# Fitting an antibody to a halobacterial flagella cluster protein

The starting design, an antibody Fv, finds no well-defined position on its target, a flagella cluster protein from Halobacteria. All structures and binding outcomes here are computed predictions, not measurements.

Target: MPERFDVHDHRHALKLHKDTGQTQLWENKKGLDCPACDEPFADLLISEKRHNSFGPPDGRFCVVREEGRILVFTH

Starting design: VH: QVQLVQSGAEVKKPGSSVKVSCKASGGDFSRFTINWVRQAPGQGLEWMGGILLRLGMTNYAQKFQGRVTITADKSTSTAYMELSSLRSEDTAVYYCAREQLSEDEEDEDKWVWGQGTTVTVSS VL: QSVLTQPPSASGTPGQRVTISCSGSSSKAVMENVNWYQQLPGTAPKLLIYDNWKQESGVPDRFSGSKSGTSASLAISGLQSEDEADYYCAAEEFTTTELVFGGGIKLTVL

In silico complex, binder last:
């Protein structure tokens, strides 16, 4: 059972690029590990939207579903 | 100098589809959002949707949901907007615009607009 | 569900300071990051101001933006004839995260 990922706990490692209220885009500056696969991630997208779509990303990504939101970690 | 070059003008019949291209030159294509904005004759600007290129994630205005498809080809630095089931009220100039998201890029423009593509829908 | 309202027109004379407005709903999230765009006749729009007050590259200092509560303003000091254009505010709507443009305001320089 994955713990809730709290960006506040990692503020020194993450740079916020966009926050629209329902969507946030963070960049990993310090090599934090993805909670799903335990490998470093490049970017983190947090979305509270009910519907999300995206095209094929470069490389791998992990989707973590939490209460009321999804997190997309790109590698 | 960053530029967006769009495909040429189109004349379409009602019920058909149009696909407009937007080729970016300069910069790191994957670090941007591409927005699509249209403007009917004598009217204001209307956002249709956009694509966050790092993830390929799209967002569409509710008005266009189900009729618009936005895609991108990173190998050619080109974004596409396809609008289906065209009507006469879809006659407009269609713009693509690159939105930079990184605040660390202080010497780059935050928004760059393409020249526009006129789409005329008539019988 | 447009949340941004602009008057349809405004005017001024060369050298004057004019202020054009953009009114939003009382939702804080929608009005956090207002952009202003200029559109000269027959041309694509151009960003002037982003994040409420920050100037885009190459924009003269006489263009300034501000925000108070649910209202945003674009001020143009030292008005020049080339400032005659349409001006749009834009922001993301909180509930849908759609980008929303105001209806635009036609500025005439007399």
């Amino acid at each position: 059972m994955p713990e809730r990922f709290d960006v506040h706990d990692h503020r020194h490692a993450l740079k916020l690029h966009k926050d629209t209220g329902q969507t946030q885009l963070w960049e990993n500056k310090k090599g934090l590990d993805c909670p799903a696969c335990d490998e470093p991630f490049a970017d983190l997208l947090i979305s509270e939207k009910r519907h999300n779509s995206f095209g094929p990303p470069d490389g791998r990504f992990c989707v973590v579903r939490e209460e009321g939101r999804i997190l997309v970690f790109t590698h | 100098q960053v530029q967006l070059v769009q495909s040429g003008a189109e004349v379409k019949k009602p019920g058909s589809s149009v696909k407009v291209s937007c080729k970016a030159s300069g910069g790191d294509f994957s670090r941007f959002t591409i927005n699509w904005v249209r403007q009917a004759p004598g009217q204001g600007l209307e956002w249709m949707g956009g694509i966050l290129l790092r993830l390929g994630m799209t967002n569409y205005a509710q008005k266009f949901q189900g009729r618009v498809t936005i895609t991108a080809d990173k190998s050619t630095s080109t974004a596409y907007m396809e609008l289906s089931s065209l009507r006469s009220e879809d006659t407009a100039v269609y713009y693509c615009a690159r939105e930079q998201l990184s605040e660390d890029e202080e010497d780059e423009d935050k928004w760059v607009w393409g020249q526009g593509t006129t789409v005329t829908v008539s019988s | 569900q447009s949340v941004l309202t602009q008057p349809p027109s405004a005017s001024g004379t060369p050298g004057q300071r004019v202020t054009i407005s953009c009114s939003g709903s009382s939702s804080k999230a929608v009005m956090e990051n207002v952009n202003w765009y200029q559109q000269l006749p027959g041309t694509a729009p151009k960003l002037l101001i982003y994040d409420n007050w920050k100037q885009e590259s190459g924009v003269p200092d006489r263009f300034s933006g501000s925000k108070s509560g649910t209202s945003a303003s674009l001020a143009i000091s030292g008005l020049q004839s080339e400032d005659e254009a349409d001006y749009y505010c834009a922001a993301e709507e909180f509930t849908t995260t759609e980008l929303v443009f105001g209806g635009g305001i036609k500025l005439t320089v007399l």

Numbering runs sequentially along each chain. Antibody residues are marked heavy-chain or light-chain, and all others belong to the target. Each candidate is compared with the working design, the best so far.

## The light-chain loops and CDR-H2

Problem: What does light-chain Thr96 to Leu, in CDR-L3, do?

Solution: Predicted binding is greatly improved, and this becomes the working design. The antibody now has a defined pose, with the leucine just grazing Leu45 on a target strand. A nonpolar side chain plausibly suits that neighbor, but so faint a contact hardly explains the gain.

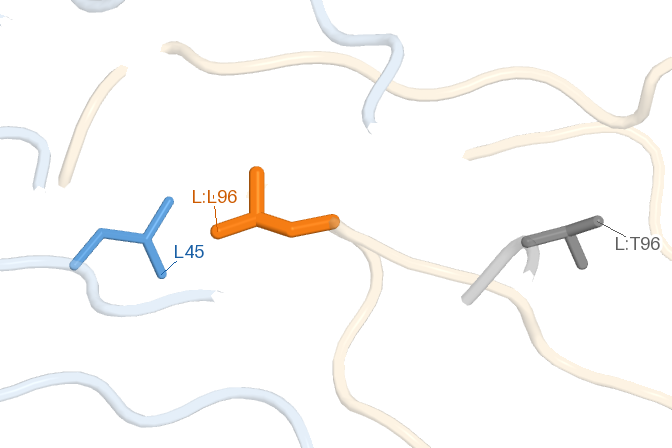
Light-chain Thr96 (gray, overlaid on the new pose) to Leu (orange), with target Leu45 (blue). Each close-up shows one of several predicted models, with close polar atoms joined by dashes; the text goes by what most predictions agree on, which may be fewer bonds.

Problem: How does the adjacent edit, light-chain Thr97 to Asp, fare?

Solution: The calculation disfavors it. Where threonine has no stable partner, aspartate hydrogen-bonds to Thr20 and pairs with Lys49. However, the antibody moves, and heavy-chain Arg54 loses its salt bridge to Glu27. Distant losses may outweigh the local gain.

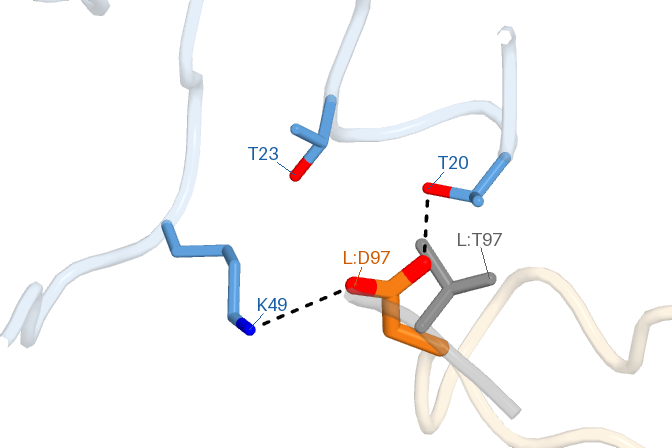
Light-chain Thr97 to Asp, with target Thr20, Thr23 and Lys49.

Problem: What follows from heavy-chain Gly56 to Ser in CDR-H2, with light-chain Ala29 to Tyr and Asn33 to Arg in CDR-L1?

Solution: Predicted binding is reduced. Serine, like glycine, skims Pro56 and Asp58, and tyrosine finds no partner. Arginine keeps asparagine's hydrogen bond to the Asp19 backbone and adds packing there. These contacts leave the decline unexplained.

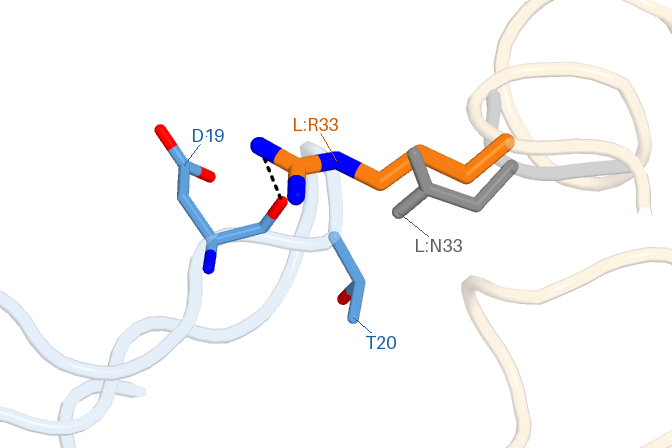
Light-chain Asn33 to Arg, with target Asp19 and Thr20.

## The heavy-chain loops and their light-chain neighbors

Problem: What happens with heavy-chain Gly56 to Leu and Met57 to Phe, both in CDR-H2?

Solution: The predicted effect is negative. The ring keeps methionine's contacts with Leu45 and Phe54 but trades Pro57 for Ser53. The new leucine bonds to the Gly55 backbone, while heavy-chain Leu55 and Thr58 lose their backbone bonds to Asp58 and Gly55, suggesting a disturbed pairing between the loops.

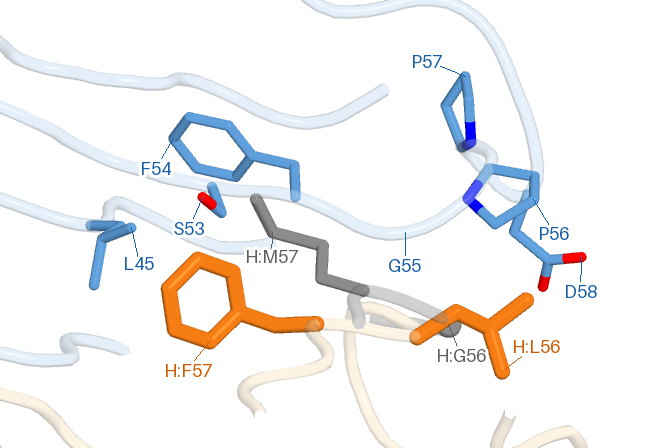
Heavy-chain Gly56 to Leu and Met57 to Phe, with target Leu45 and Ser53 through Asp58.

Problem: In CDR-H3, what comes of heavy-chain Ser102 to Asn and Asp104 to Tyr?

Solution: The calculation favors the pair, and both are carried forward. Serine only brushes His17, whereas asparagine bonds to it backbone to backbone. Tyrosine replaces an unengaged aspartate and rests against the same histidine, a natural partner for an aromatic ring. Either edit could be responsible.

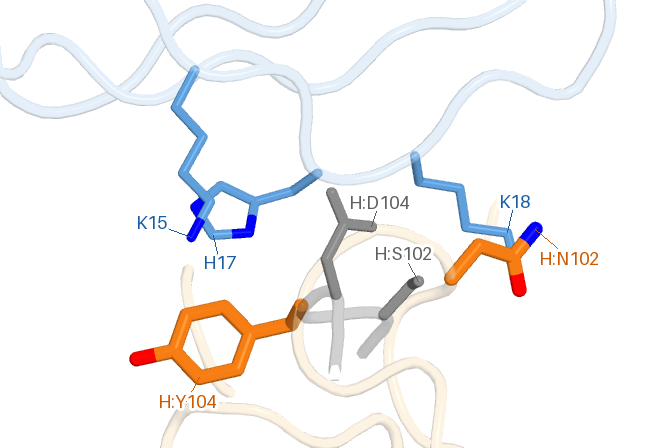
Heavy-chain Ser102 to Asn and Asp104 to Tyr, with target Lys15, His17 and Lys18.

Problem: What if heavy-chain Met57 to Tyr accompanies heavy-chain Asn102 to Ser?

Solution: Predicted binding falls. Tyrosine hydrogen-bonds to Asn52 but leaves Pro57, and serine gives up the backbone bond to His17. The pose also changes, separating light-chain Leu96 from Leu45.

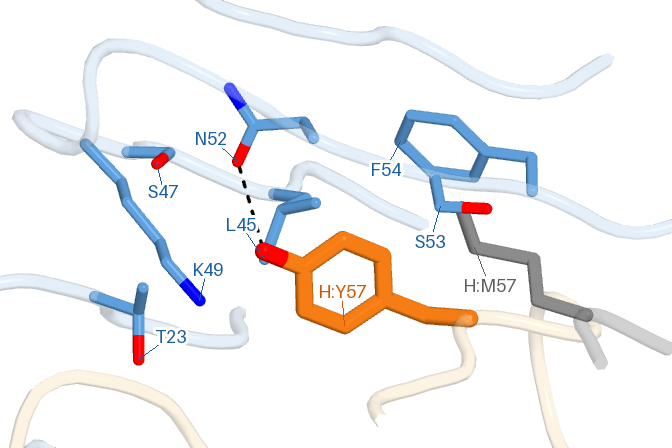
Heavy-chain Met57 to Tyr, with target Leu45, Asn52, Ser53 and Phe54.

Problem: How does light-chain Thr97 to Asp behave in the current working design?

Solution: The predicted effect is strongly negative. The previously idle position gains hydrogen bonds to Thr20 and Thr23, but the antibody moves again, and heavy-chain Arg54 no longer lies against His17 and Glu27. Satisfying the aspartate seems to compromise the heavy chain's fit.

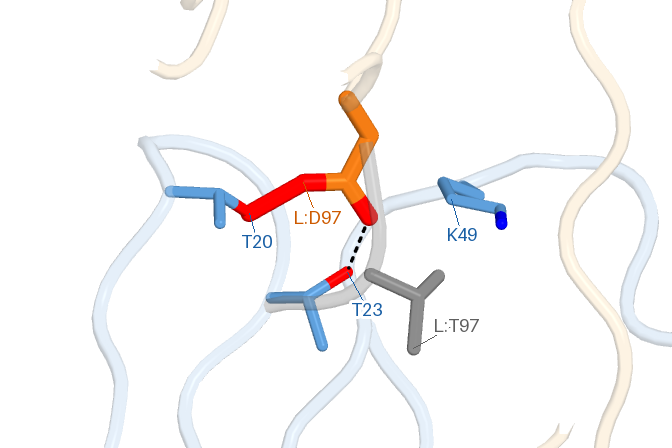
Light-chain Thr97 to Asp, with target Thr20, Thr23 and Lys49.

Problem: What does heavy-chain Met57 to Phe do alone?

Solution: It sharply reduces predicted binding. Phenylalanine retains Leu45, Phe54 and Pro57 and even reaches Val72, so no lost partner accounts for the drop. This hydrophobic patch may accommodate a slender, flexible side chain better than a rigid ring.

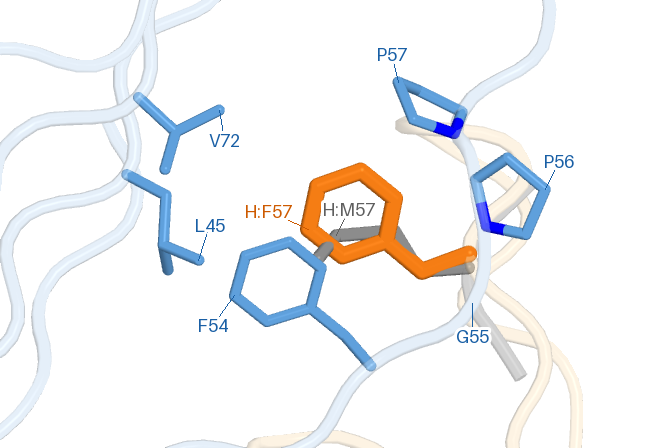
Heavy-chain Met57 to Phe, with target Leu45, Phe54, Pro57 and Val72.

Problem: And heavy-chain Met57 to Phe combined with heavy-chain Glu103 to Gly, in CDR-H3?

Solution: This candidate is strongly disfavored. The ring exchanges Pro57 for Asn52. Glycine drops glutamate's contacts with Leu16 and His17 and bonds through its backbone to Lys15. In the altered pose, heavy-chain Arg54 loses its packing against His17, Glu27 and Asp43.

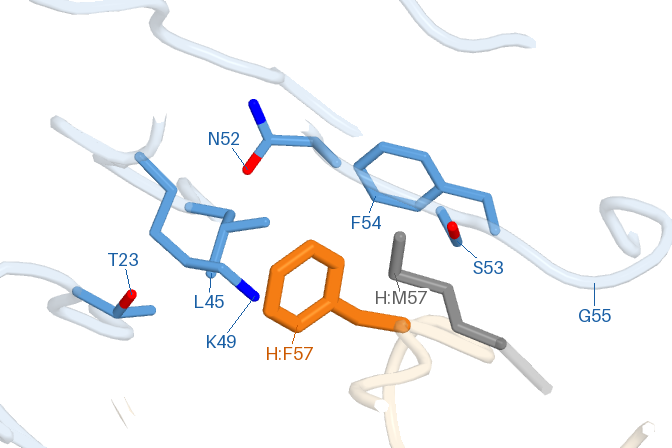
Heavy-chain Met57 to Phe, with target Leu45, Asn52 and Phe54.

Problem: What results from heavy-chain Asn59 to Leu in CDR-H2 and light-chain Glu32 to Ile in CDR-L1?

Solution: The predicted effect is negative. Leucine's side chain cannot reproduce asparagine's hydrogen bond to the Ser53 backbone, while isoleucine, like glutamate, only grazes Thr20 and Gln22. The missing bond is a possible cause, though neither edit is isolated.

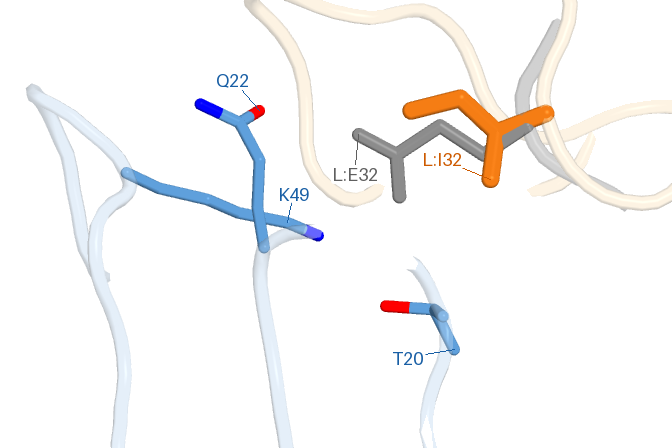
Light-chain Glu32 to Ile, with target Thr20, Gln22 and Lys49.

Problem: How does CDR-H2 respond to heavy-chain Leu55 to Phe and Gly56 to Arg?

Solution: Predicted binding is greatly reduced. Phenylalanine extends beyond Leu25 and Asp43 toward Leu45, Phe54 and Val72, and the new arginine forms a salt bridge with Asp58. Yet leucine's backbone bond to Asp58 disappears, and a change of pose parts heavy-chain Arg54 from His17 and Glu27. Broader local contact need not mean a better overall fit.

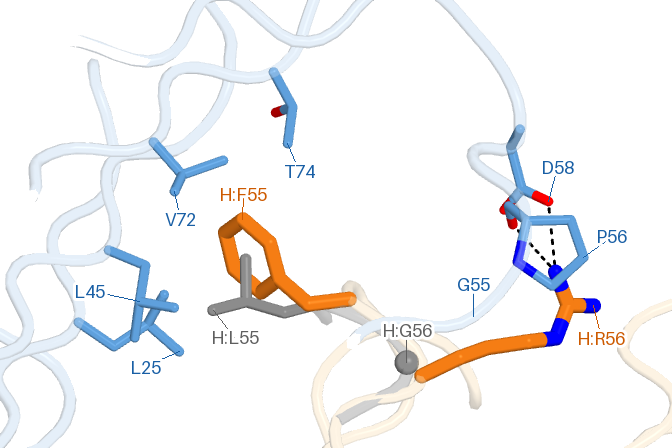
Heavy-chain Leu55 to Phe and Gly56 to Arg, with target Leu25, Leu45, Asp58 and Val72.

Problem: In the same loop, what about heavy-chain Arg54 to Lys, Gly56 to Asn and Thr58 to Ile?

Solution: The calculation strongly disfavors them. Lysine holds only Asp43, whereas arginine's broad charged group bridges Glu27 and Asp43 and touches His17. The backbone bond to Gly55 passes from threonine to the new asparagine, and the one to Asp58 is lost. Preserving charge may be insufficient here, although any of the edits could contribute.

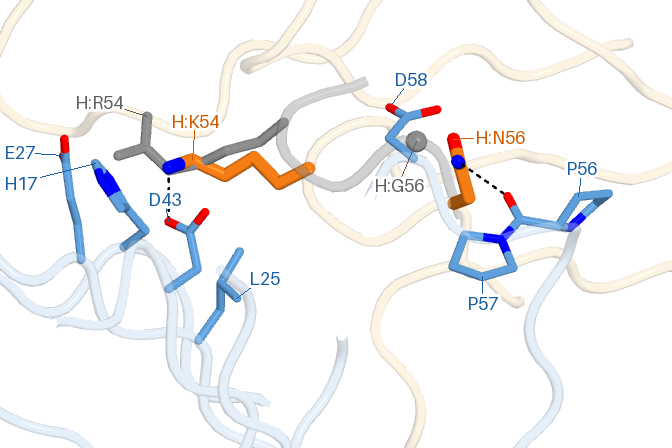
Heavy-chain Arg54 to Lys and Gly56 to Asn, with target His17, Glu27, Asp43 and Pro56.

Problem: What is the effect of heavy-chain Thr33 to Val in CDR-H1, with heavy-chain Asn102 to Arg and Glu103 to Gly in CDR-H3?

Solution: The predicted effect is positive, and all three join the working design. Arginine keeps the backbone pairing with His17 and adds bonding and packing there. Glycine trades Leu16 and His17 for a backbone bond to Lys15, while valine, like threonine, makes no lasting contact. Heavy-chain Leu101 now meets Lys18, suggesting that CDR-H3 settles more closely along this strand.

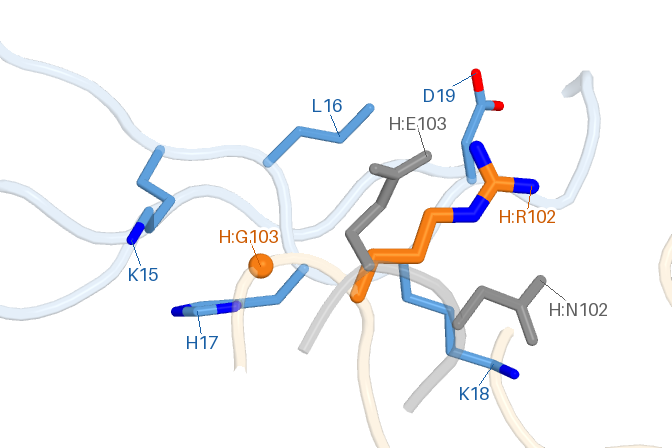
Heavy-chain Asn102 to Arg and Glu103 to Gly, with target Lys15 through Asp19.

## CDR-H2 and the light-chain side of the interface

Problem: With CDR-H3 remodelled, how does heavy-chain Met57 to Phe fare?

Solution: Predicted binding drops steeply. The ring leaves Pro57 and picks up Thr23 and Asn52. The antibody repositions, and heavy-chain Arg54 loses His17 and Glu27, again suggesting that the ring fits poorly.

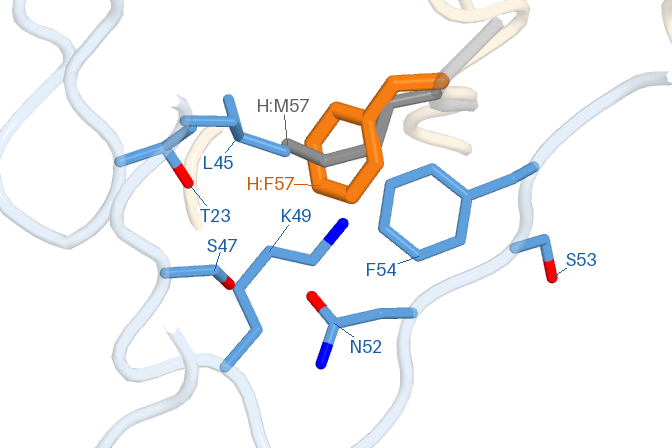
Heavy-chain Met57 to Phe, with target Thr23, Leu45, Asn52 and Phe54.

Problem: What comes of heavy-chain Gly56 to Asn with light-chain Glu92 to Tyr, in CDR-L3?

Solution: The pair is strongly disfavored. Tyrosine stays against Thr20 but replaces a salt bridge to Lys18 with a hydrogen bond. Asparagine bonds to the Gly55 and Pro56 backbones, while its neighbors lose their backbone bonds to Asp58 and Gly55. Either change could be costly.

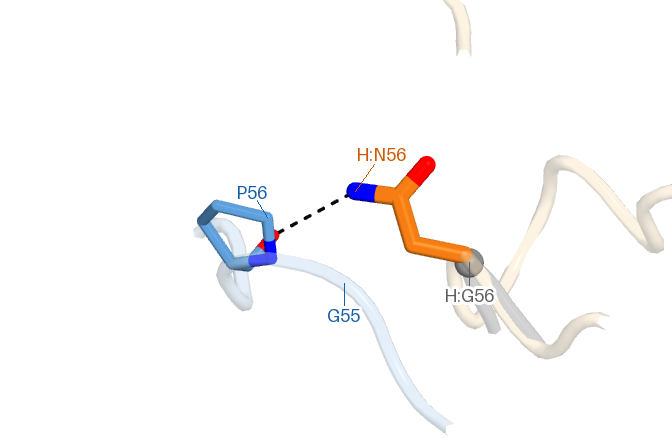
Heavy-chain Gly56 to Asn, with target Gly55 and Pro56.

Problem: What if heavy-chain Gly56 to Asn is paired with light-chain Glu32 to Leu?

Solution: Predicted binding is much reduced. Asparagine makes firmer contact with Asp58 than glycine does, and leucine keeps glutamate's packing against Thr20 and Gly21. The contacts offer no clear reason for the loss.

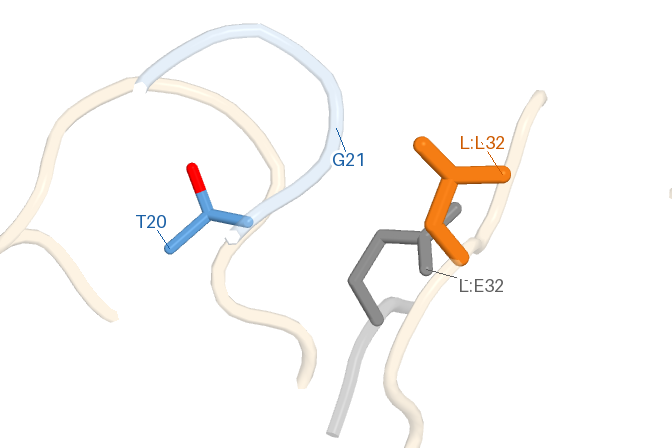
Light-chain Glu32 to Leu, with target Thr20 and Gly21.

Problem: How do heavy-chain Gly56 to Asn and Met57 to Phe act together?

Solution: Their predicted effect is strongly negative. Asparagine only skims the target loop, and phenylalanine misses Pro57. Heavy-chain Leu55 and Thr58 both lose their backbone bonds, which probably loosens CDR-H2.

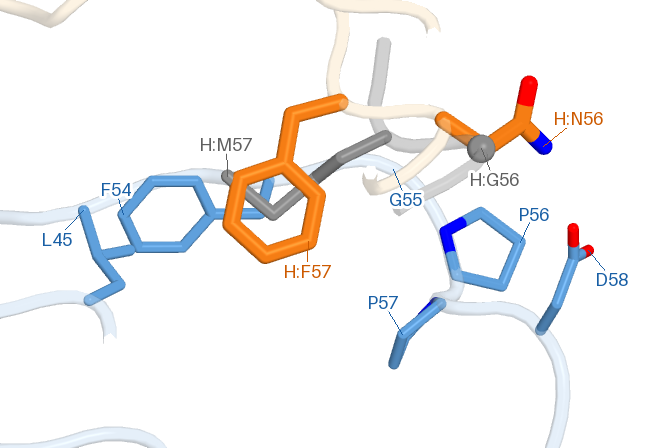
Heavy-chain Gly56 to Asn and Met57 to Phe, with target Leu45 and Phe54 through Asp58.

Problem: What follows from heavy-chain Gly56 to Asn with light-chain Glu32 to Leu and Thr97 to Asp?

Solution: The calculation disfavors this candidate. Asparagine bonds to Gly55 and Pro56, leucine keeps Thr20 but loses Gly21, and aspartate engages Thr20, Thr23 and Lys49. The pose changes, drawing heavy-chain Arg54 off His17 and Glu27. The decline is smaller than without the aspartate, so its effect appears to depend on context.

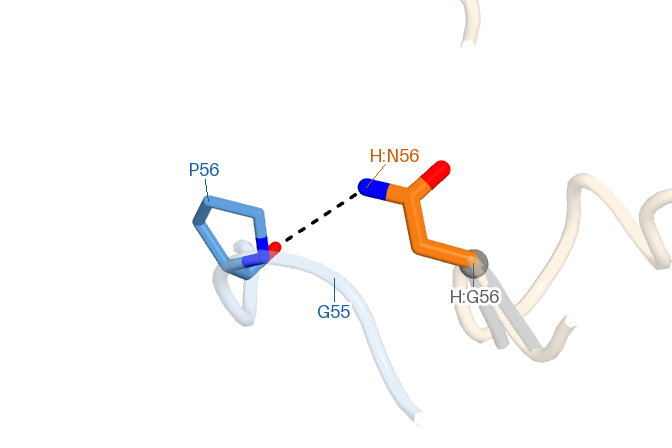
Heavy-chain Gly56 to Asn, with target Gly55 and Pro56.

## The whole interface

The best design combines light-chain Thr96 to Leu with heavy-chain Thr33 to Val, Ser102 to Arg, Glu103 to Gly and Asp104 to Tyr. Its predicted binding is far better than at the start, and its interface is modelled with moderate confidence.

Final design: VH: QVQLVQSGAEVKKPGSSVKVSCKASGGDFSRFVINWVRQAPGQGLEWMGGILLRLGMTNYAQKFQGRVTITADKSTSTAYMELSSLRSEDTAVYYCAREQLRGYEEDEDKWVWGQGTTVTVSS VL: QSVLTQPPSASGTPGQRVTISCSGSSSKAVMENVNWYQQLPGTAPKLLIYDNWKQESGVPDRFSGSKSGTSASLAISGLQSEDEADYYCAAEEFTLTELVFGGGIKLTVL

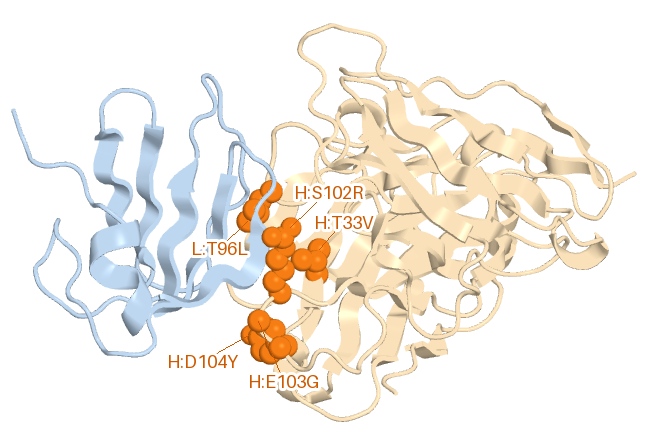
The final complex, with the target pale blue, the binder pale orange and side chains that differ from the start as orange spheres.

In CDR-H2, the predictions favor heavy-chain Arg54 spanning acidic Glu27 and Asp43, nonpolar heavy-chain Leu52 and Leu55 against Leu25, and flexible heavy-chain Met57 among Leu45, Phe54 and Pro57. Heavy-chain Leu55 and Thr58 tie this loop to the backbone of Asp58 and Gly55.

Along the strand from Lys15 to Asp19, they favor backbone bonds from heavy-chain Arg102 and Gly103, with heavy-chain Leu101 and aromatic heavy-chain Tyr104 against His17. Two acids, heavy-chain Glu99 and light-chain Glu92, pair with Lys18. Nonpolar light-chain Leu96, the edit with the largest predicted gain, ends up against Lys18, Thr23 and Leu45.

The predictions argue against an aromatic ring at heavy-chain position 57 and against aspartate alone at light-chain position 97. They also support keeping heavy-chain Gly56 and light-chain Glu32, though neither is replaced in isolation. Above all, they disfavor new contacts that come at the expense of the heavy-chain Arg54 salt bridges or the backbone pairing of CDR-H2.